Side-chain changes in a nanobody designed against a Spirochaetota ribonuclease H

The nanobody covers a surface of ribonuclease H from Spirochaetota made up of β-strands and neighbouring helices and loops, where aromatic side chains lie among charged ones.

Target sequence: MSQEDFIVYTDGGCKGNPGPGGWAYIMRYGDRYREAWGGEPYTTNNRMELTAVIMALSFLKSRIEEASSSASSRSLESPPSWTRAQINIFTDSMYVKNGITRWLAEWKKRGWKTSAKKPVMNLELWQELDSLCCKLEPNFEWVEGHAGNIDNERCDRLVHLAIEDVLRQKESGTSIVLSL

Starting nanobody sequence: DVQLVESGGGLVQPGGSLRLSCAASGRTSSIDVTGWFRQAPGKEREFVVAILSRPGPHDAVSLEGRFTISRDNAKNTVYLQINSLRPEDTAVYYCASADDDLFLISRNPSDYDYWGQGTLVTVSS

Backbone model:
């Protein structure tokens, strides 16, 4: 009878803006954890912050769907309790905060246009994030950067590693960019 | 079922390195996580590091520390590289595996279904 929540720290950034960028998340459920990271050779800080959240929620969505499908189709057993655990996303991105708490509702109402009737920046990422949020109903926690939290600092180091890896991959012509 | 066999242990000098192997056989497609644990005499089994079998973008890269884990899917083998060995690293090292529908790494030995017999690492003083 676990009362655990998912605790997810996310981060993203670029060397230059635009430029080589990275995203990362650290996900915990009790004493279990996962670290993930990736990068893109030409991107922005805001795109990487969005991507970190999207990647974490996409992972959980696929796990929940697979676990729920297996339980119902093969054994009539209830899905594991973690499939209904609360998801808590921690980010220091004001861009993500403003989109989630202020902009998203108005964009959807206006057919994905700004109040000036211009296209929403990073539209495809915002649409994907909205879809994930509607399905998973995560709770967002807005944190200050560099507040001494171990997981936030770890995410920052993973982002730097991702950027270094992108730069190394340019020599080989290989990109480590996850398809969304 | 799954069988796990560790190898690569031995006697080394402080500051040296060892590479341990964990070869899996049997129903290896059911392995979702492989972990390394160690147990020094009179101590409880201690988590060292683990790796997920389904690739994420960067699941084999150690960012810090003396312990690096990697995987060779063609050989169904997981490796533990131990660098800068110290006398306190002396222990029996065990490979363990589990299926896990959440695909998270656990530090808890009770979450692992299959265990090898262990390989002894001795770091001389």
């Amino acid at each position: 009878m676990s009362q655990e929540d998912f605790i997810v720290y996310t981060d993203g950034g670029c060397k230059g803006n635009p430029g080589p960028g990275g995203w990362a998340y650290i996900m915990r459920y009790g004493d279990r954890y996962r670290e993930a990271w990736g990068g893109e050779p030409y991107t922005t800080n805001n795109r990487m912050e969005l991507t970190a959240v999207i990647m974490a929620l996409s992972f959980l969505k696929s796990r929940i769907e697979e676990a729920s499908s297996s339980a119902s189709s093969r054994s009539l057993e209830s899905p594991p309790s973690w499939t209904r655990a609360q998801i808590n996303i921690f980010t220091d991105s004001m861009y993500v905060k403003n989109g989630i708490t202020r902009w998203l509702a108005e964009w959807k109402k206006r057919g994905w246009k700004t109040s000036a009737k211009k296209p929403v920046m990073n539209l495809e990422l915002w649409q994907e994030l909205d879809s994930l949020c509607c399905k998973l109903e995560p709770n967002f926690e807005w944190v200050e950067g560099h507040a001494g939290n171990i997981d936030n600092e770890r995410c920052d180091r993973l982002v730097h590693l991702a950027i270094e890896d992108v730069l190394r991959q340019k020599e080989s012509g290989t990109s480590i960019v996850l398809s969304l | 079922d799954v069988q796990l066999v560790e190898s690569g242990g031995g006697l080394v000098q402080p500051g040296g390195s060892l590479r341990l192997s964990c070869a899996a056989s049997g129903r290896t497609s059911s392995i979702d996580v492989t972990g390394w644990f160690r147990q020094a005499p009179g101590k409880e089994r201690e988590f060292v590091v683990a790796i997920l079998s389904r690739p994420g973008p960067h699941d084999a890269v150690s960012l810090e520390g003396r312990f690096t884990i990697s995987r060779d899917n063609a050989k169904n083998t997981v490796y533990l590289q131990i660098n800068s060995l110290r006398p306190e690293d002396t222990a029996v090292y065990y490979c363990a595996s589990a299926d896990d529908d959440l695909f998270l790494i656990s530090r808890n030995p009770s979450d692992y279904d299959y265990w090898g017999q262990g390989t002894l690492v001795t770091v001389s003083s």

All structures and outcomes here are computed from models of the interface, and none is measured. Numbering runs sequentially along each chain, without an antibody scheme, and residues belong to the nanobody unless marked as the target's. Each mutant is made from and compared with the reference, the best design so far, and its changes are kept only if it comes out ahead.

The first mutant, p.Asp101Arg/p.Phe103Leu, alters CDR3, where Asp101 hydrogen-bonds to target Trp82 and Phe103 rests against target Phe59 and Arg63. It comes out ahead in the prediction and becomes the reference. Arg101 forms hydrogen bonds with target Arg63 and Ala67, while Leu103 keeps the partners of the larger ring. The new bonds to the helix may help, but neither change is tested alone.

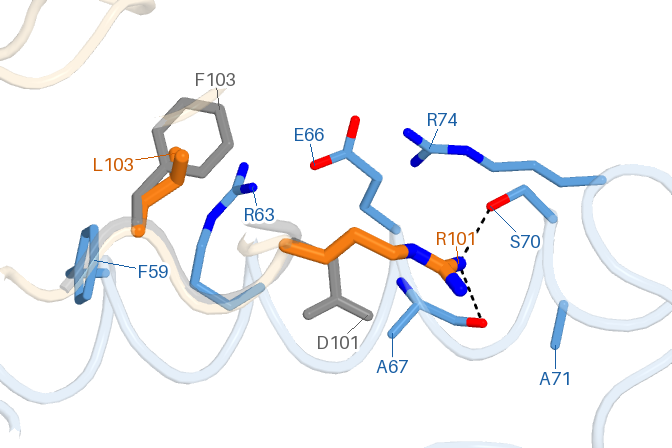
The p.Asp101Arg/p.Phe103Leu changes near target Phe59, Arg63 and Ala67, with old side chains gray, new ones orange and target residues blue. The close-ups each come from a single predicted structure, whose polar contacts are dashed; the text goes by what most predictions agree on, which may be fewer bonds.

In p.Pro57Arg/p.Leu104Val, the CDR2 proline being replaced touches target Trp23, and the CDR3 leucine lies across target Arg32, Tyr33, Arg34 and Phe59. The prediction puts this mutant far behind. It cannot be placed reliably on the target, so contacts offer no explanation, although valine may be too short or too branched for this site.

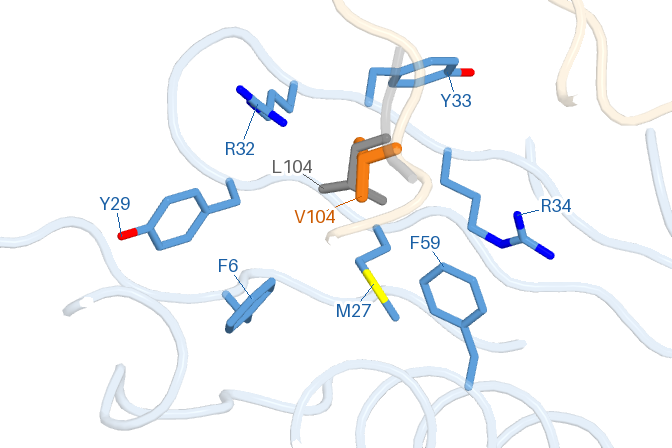
The p.Leu104Val change among target Arg32, Tyr33, Arg34 and Phe59.

The mutant p.Pro55Gly/p.Leu104Met replaces the same leucine and a CDR2 proline with no consistent target contact. It comes out ahead, and both changes pass into the reference. Gly55 also has no regular partner, but Met104 keeps the leucine's contacts and adds target Met27, Arg28 and Tyr29. Asn108 meets target Asp31, while Ile105 and Arg107 lose their packing against target Tyr33. Long, unbranched methionine probably reaches further across the strands, though glycine's flexibility could also contribute.

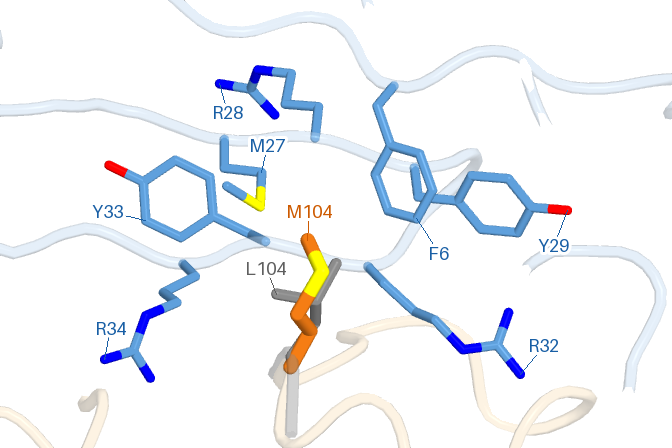
The p.Leu104Met change beside target Met27, Arg28, Tyr29 and Arg32.

Two CDR3 residues change in p.Leu102Asp/p.Ser106Asn: Leu102, which nestles against target Phe6, Tyr29 and Trp82, and Ser106, which touches target Arg32. The mutant falls far behind in the prediction and has no dependable placement. A likely cause is the cost of taking a carboxylate out of water and setting it among aromatic rings.

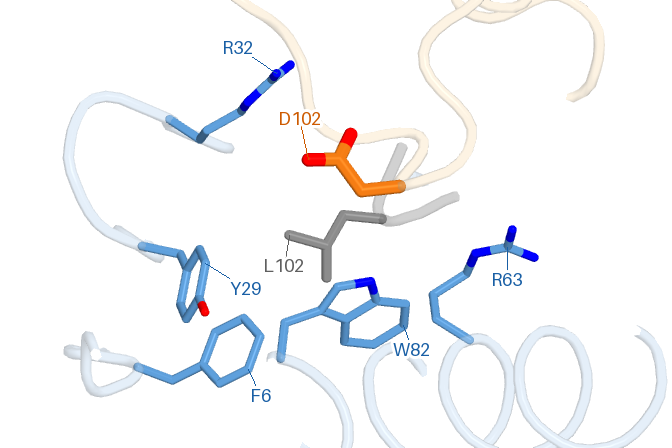
The p.Leu102Asp change with target Phe6, Tyr29 and Trp82.

For p.Gly55Phe/p.Asp99Gly, the old residues are peripheral: Gly55 has no lasting contact, and Asp99 in CDR3 only grazes target Arg74. This mutant comes out far behind. The nanobody shifts, with Phe55 against target Phe59 and Arg63. New salt bridges form, but Leu102 leaves target Phe6 and Tyr29, and Asp100 loses its bridge to target Arg32. The added contacts apparently cannot make up for those lost by CDR3.

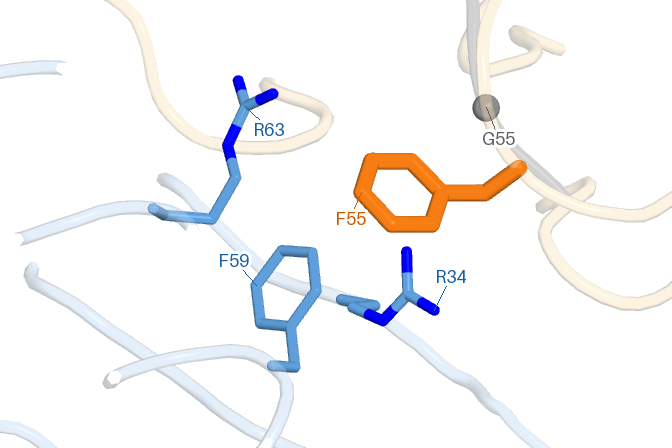
The p.Gly55Phe change near target Arg34, Phe59 and Arg63.

The mutant p.Arg54Asp/p.Ala98Leu reverses a CDR2 charge that pairs with target Glu66 but sits near the like-charged target Arg63; Ala98 in CDR3 has no regular partner. The prediction leaves it about level with the reference. Asp54 now pairs with target Arg34, and Leu98 just brushes target Arg32. Trading one salt bridge for another seems to gain little, even with new backbone hydrogen bonds from Leu103 and Met104.

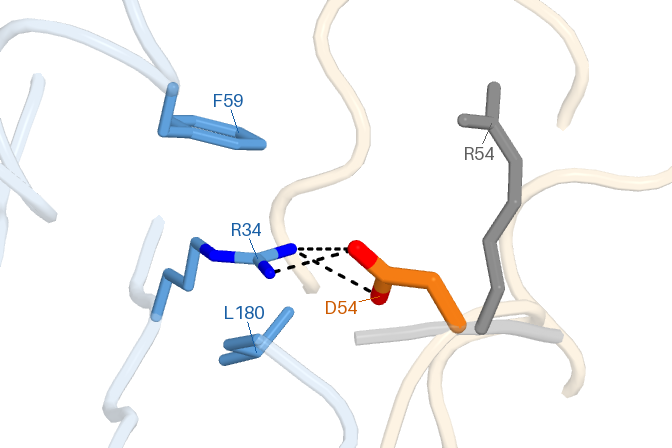
The p.Arg54Asp change near target Arg34 and Phe59, with the old binder laid onto the new pose.

In p.Arg54Asp/p.Asp99Asn, the same reversal accompanies neutralisation of the aspartate that skims target Arg74. The mutant again comes out roughly level. In a shifted pose, Asp54 bridges to target Arg34, Asn99 finds no steady partner, and Met104 loses target Phe59. Position 54 appears to accept either charge because the target offers a partner for each.

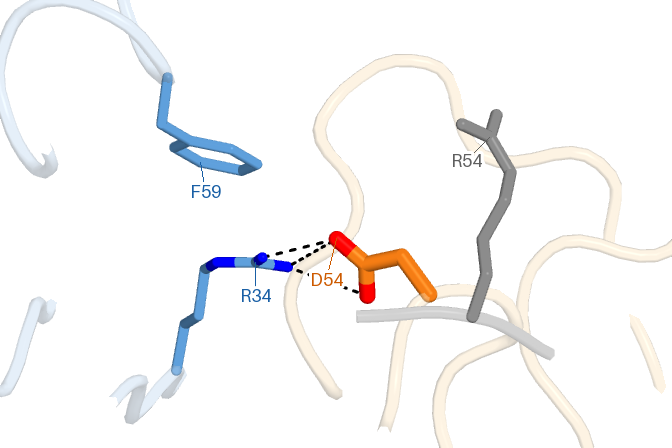
Target Arg34 and Phe59 beside p.Arg54Asp, with the old binder superposed on the new pose.

Adjacent leucines change in p.Leu102Pro/p.Leu103Ile, the first touching target Phe6, Tyr29 and Trp82, the second target Phe59 and Arg63. The prediction places the mutant far behind, with no trustworthy binding geometry. Proline restricts the backbone and isoleucine branches right beside it, so either could distort the loop.

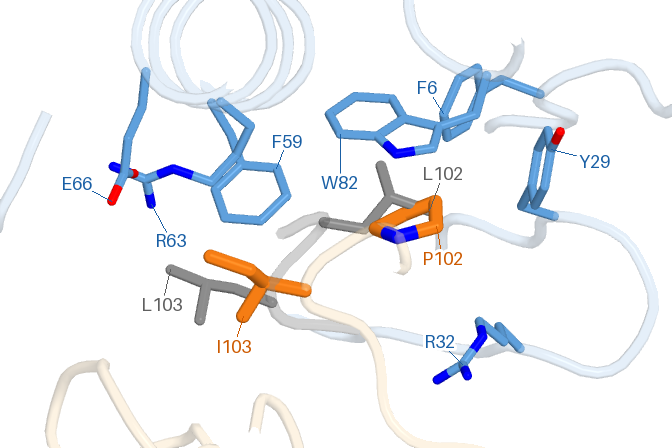
The p.Leu102Pro/p.Leu103Ile changes among target Phe6, Tyr29, Phe59, Arg63 and Trp82.

With p.Leu103Arg/p.Ser106Tyr, larger residues replace the leucine on target Phe59 and Arg63 and the serine on target Arg32. The result is far behind the reference. Both keep those neighbours, and Arg103 forms a salt bridge with target Glu66, while Arg54 loses its own. Repulsion between Arg103 and target Arg63 may be responsible, as may the bulk of Tyr106.

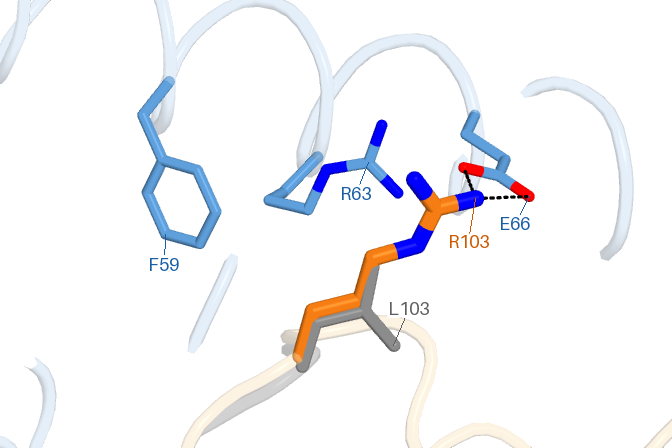
The p.Leu103Arg change with target Phe59, Arg63 and Glu66.

The mutant p.Arg54Asp/p.Leu103Met replaces the arginine paired with target Glu66 and the leucine against target Phe59 and Arg63. It comes out about even in the prediction. Asp54 again finds target Arg34, to which Met103 makes a backbone hydrogen bond while staying on target Phe59. A flexible, uncharged side chain thus seems acceptable at 103.

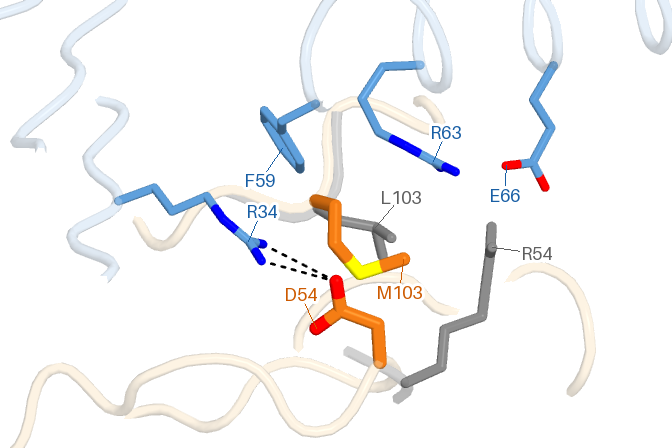
The p.Arg54Asp/p.Leu103Met changes near target Arg34, Phe59, Arg63 and Glu66.

In p.Asp99Asn/p.Leu102Arg, the old aspartate lightly touches target Arg74 and the old leucine meets target Phe6, Tyr29 and Trp82. This mutant comes out behind. Arg102 retains target Tyr29 and Trp82 but loses target Phe6 and brings its charge near target Arg32. Its aliphatic stem probably stands in only partly for leucine.

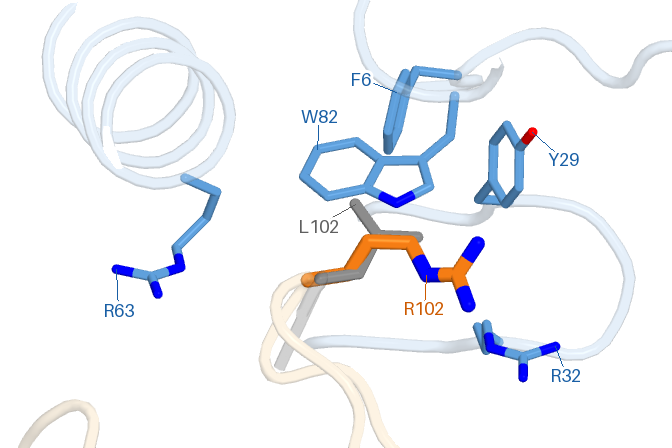
The p.Leu102Arg change among target Phe6, Tyr29, Arg32 and Trp82.

The mutant p.Leu102Gly/p.Met104Ile removes the side chain from that aromatic cluster and replaces the methionine spanning the target's strands. It lands far behind in the prediction, and no pose is well supported. Lost hydrophobic packing at 102 and β-branching at 104 are both plausible causes.

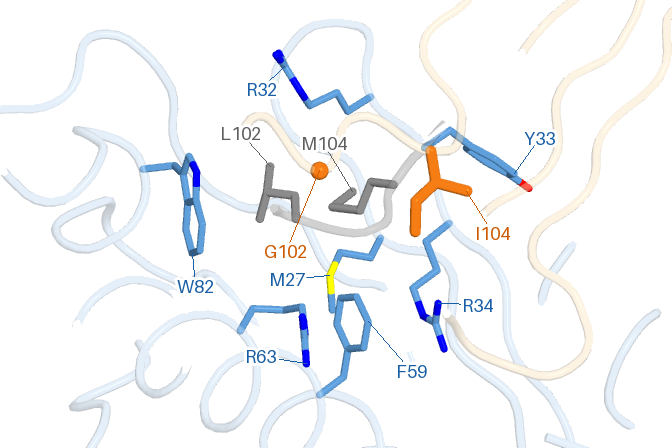
The p.Leu102Gly/p.Met104Ile changes near target Met27, Arg32, Phe59 and Trp82, with the mutant laid onto the earlier pose.

In p.Met104Ile/p.Arg107Gly, the strand-spanning methionine changes along with a CDR3 arginine that scarcely reaches target Asp31. This mutant also comes out far behind and lacks a reliable placement. Leu102 is intact here, so the result, like that with valine, suggests that β-branching suits 104 poorly, although glycine may also loosen the loop.

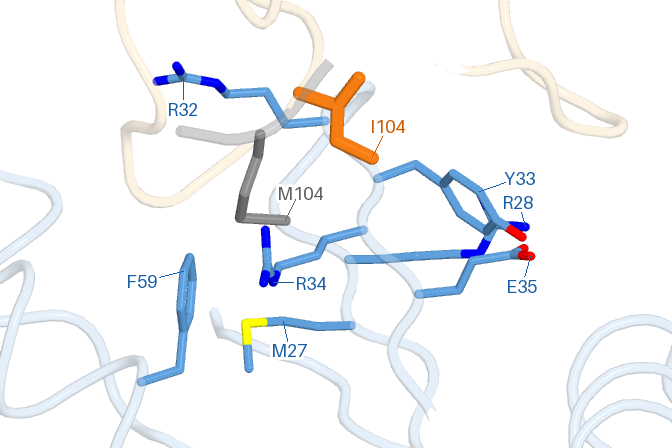
The p.Met104Ile change beside target Met27, Arg32, Tyr33 and Arg34.

The mutant p.Asp100His/p.Arg101Met replaces the aspartate bridged to target Arg32 and an arginine that, in the current reference, lies against target Arg74 and Pro80. The prediction has it about level. The pose moves, His100 makes a backbone hydrogen bond to target Arg32, and Met101 leans on the same residue. These contacts may offset the salt bridges lost from positions 100 and 111.

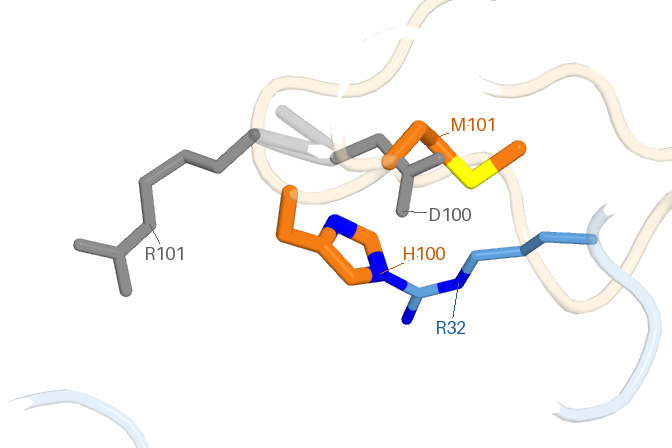
The p.Asp100His/p.Arg101Met changes around target Arg32, with the old binder laid onto the new pose.

Both residues altered in p.Asp100Asn/p.Ser106Arg contact target Arg32, the aspartate through a salt bridge and the serine through packing. The mutant comes out far behind. Asn100 has no persistent contact, and Arg106 sets a positive charge against target Arg32. Since the previous mutant tolerates losing Asp100, charge or bulk at 106 is the likelier cause.

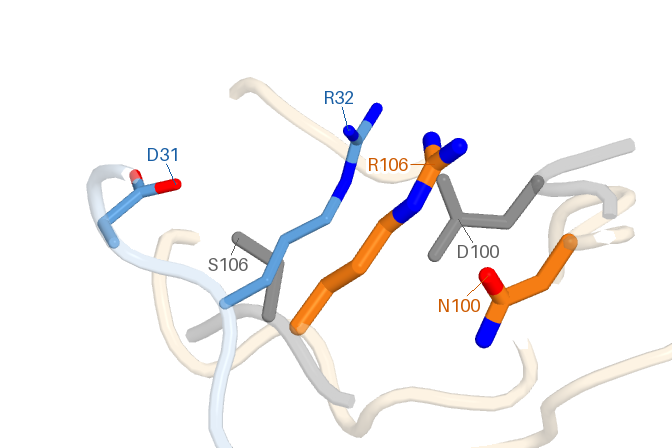
The p.Asp100Asn/p.Ser106Arg changes beside target Asp31 and Arg32.

In p.His58Lys/p.Met104Glu, charged residues replace a CDR2 histidine that packs and hydrogen-bonds with target Trp37 and the methionine lying across the target's strands. The prediction leaves this mutant far behind, without a credible pose. Burying glutamate at 104 is probably costly, and losing the histidine's contacts may add to the penalty.

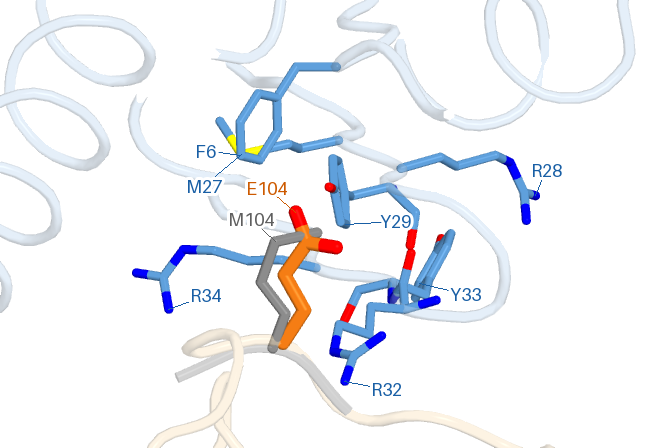
The p.Met104Glu change near target Met27, Tyr29 and Arg32, with the mutant laid onto the earlier pose.

The best design overall is p.Pro55Gly/p.Asp101Arg/p.Phe103Leu/p.Leu104Met. It comes out far ahead of the starting nanobody in the prediction, and its interface is modelled with moderate confidence.

Final sequence: DVQLVESGGGLVQPGGSLRLSCAASGRTSSIDVTGWFRQAPGKEREFVVAILSRGGPHDAVSLEGRFTISRDNAKNTVYLQINSLRPEDTAVYYCASADDRLLMISRNPSDYDYWGQGTLVTVSS

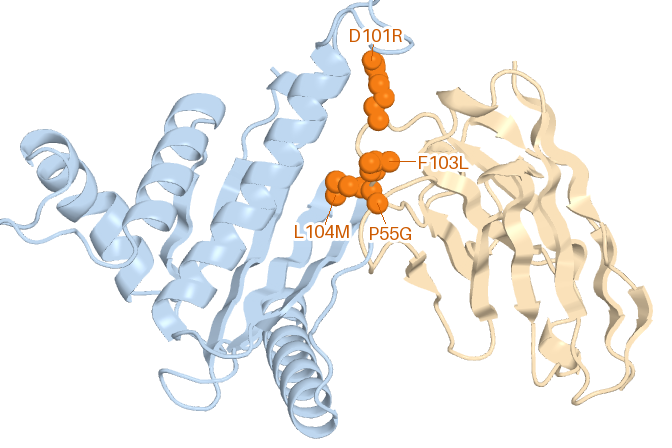
The final complex, with the target pale blue, the nanobody pale orange and side chains that differ from the start as orange spheres.

Against this target, the predictions favor a hydrophobic CDR3 core: leucine at 102 against target Phe6, Tyr29 and Trp82, leucine or methionine at 103 against target Phe59, and methionine at 104 across the strands bearing target Met27 and Tyr33. Polar contacts surround it. Ile105 pairs backbone to backbone with target Tyr33, His58 hydrogen-bonds to target Trp37 and Asn108 to target Asp31, and Asp100, Asp111 and the small Ser106 surround target Arg32. Position 54 accepts either charge, and 100 and 101 allow some variation.

The predictions disfavor mutants with charge at 102 to 104, proline or glycine at 102, β-branching at 103 or 104, larger residues at 106, or phenylalanine at 55 together with glycine at 99. Because every mutant carries two changes, these preferences at single positions remain inferences.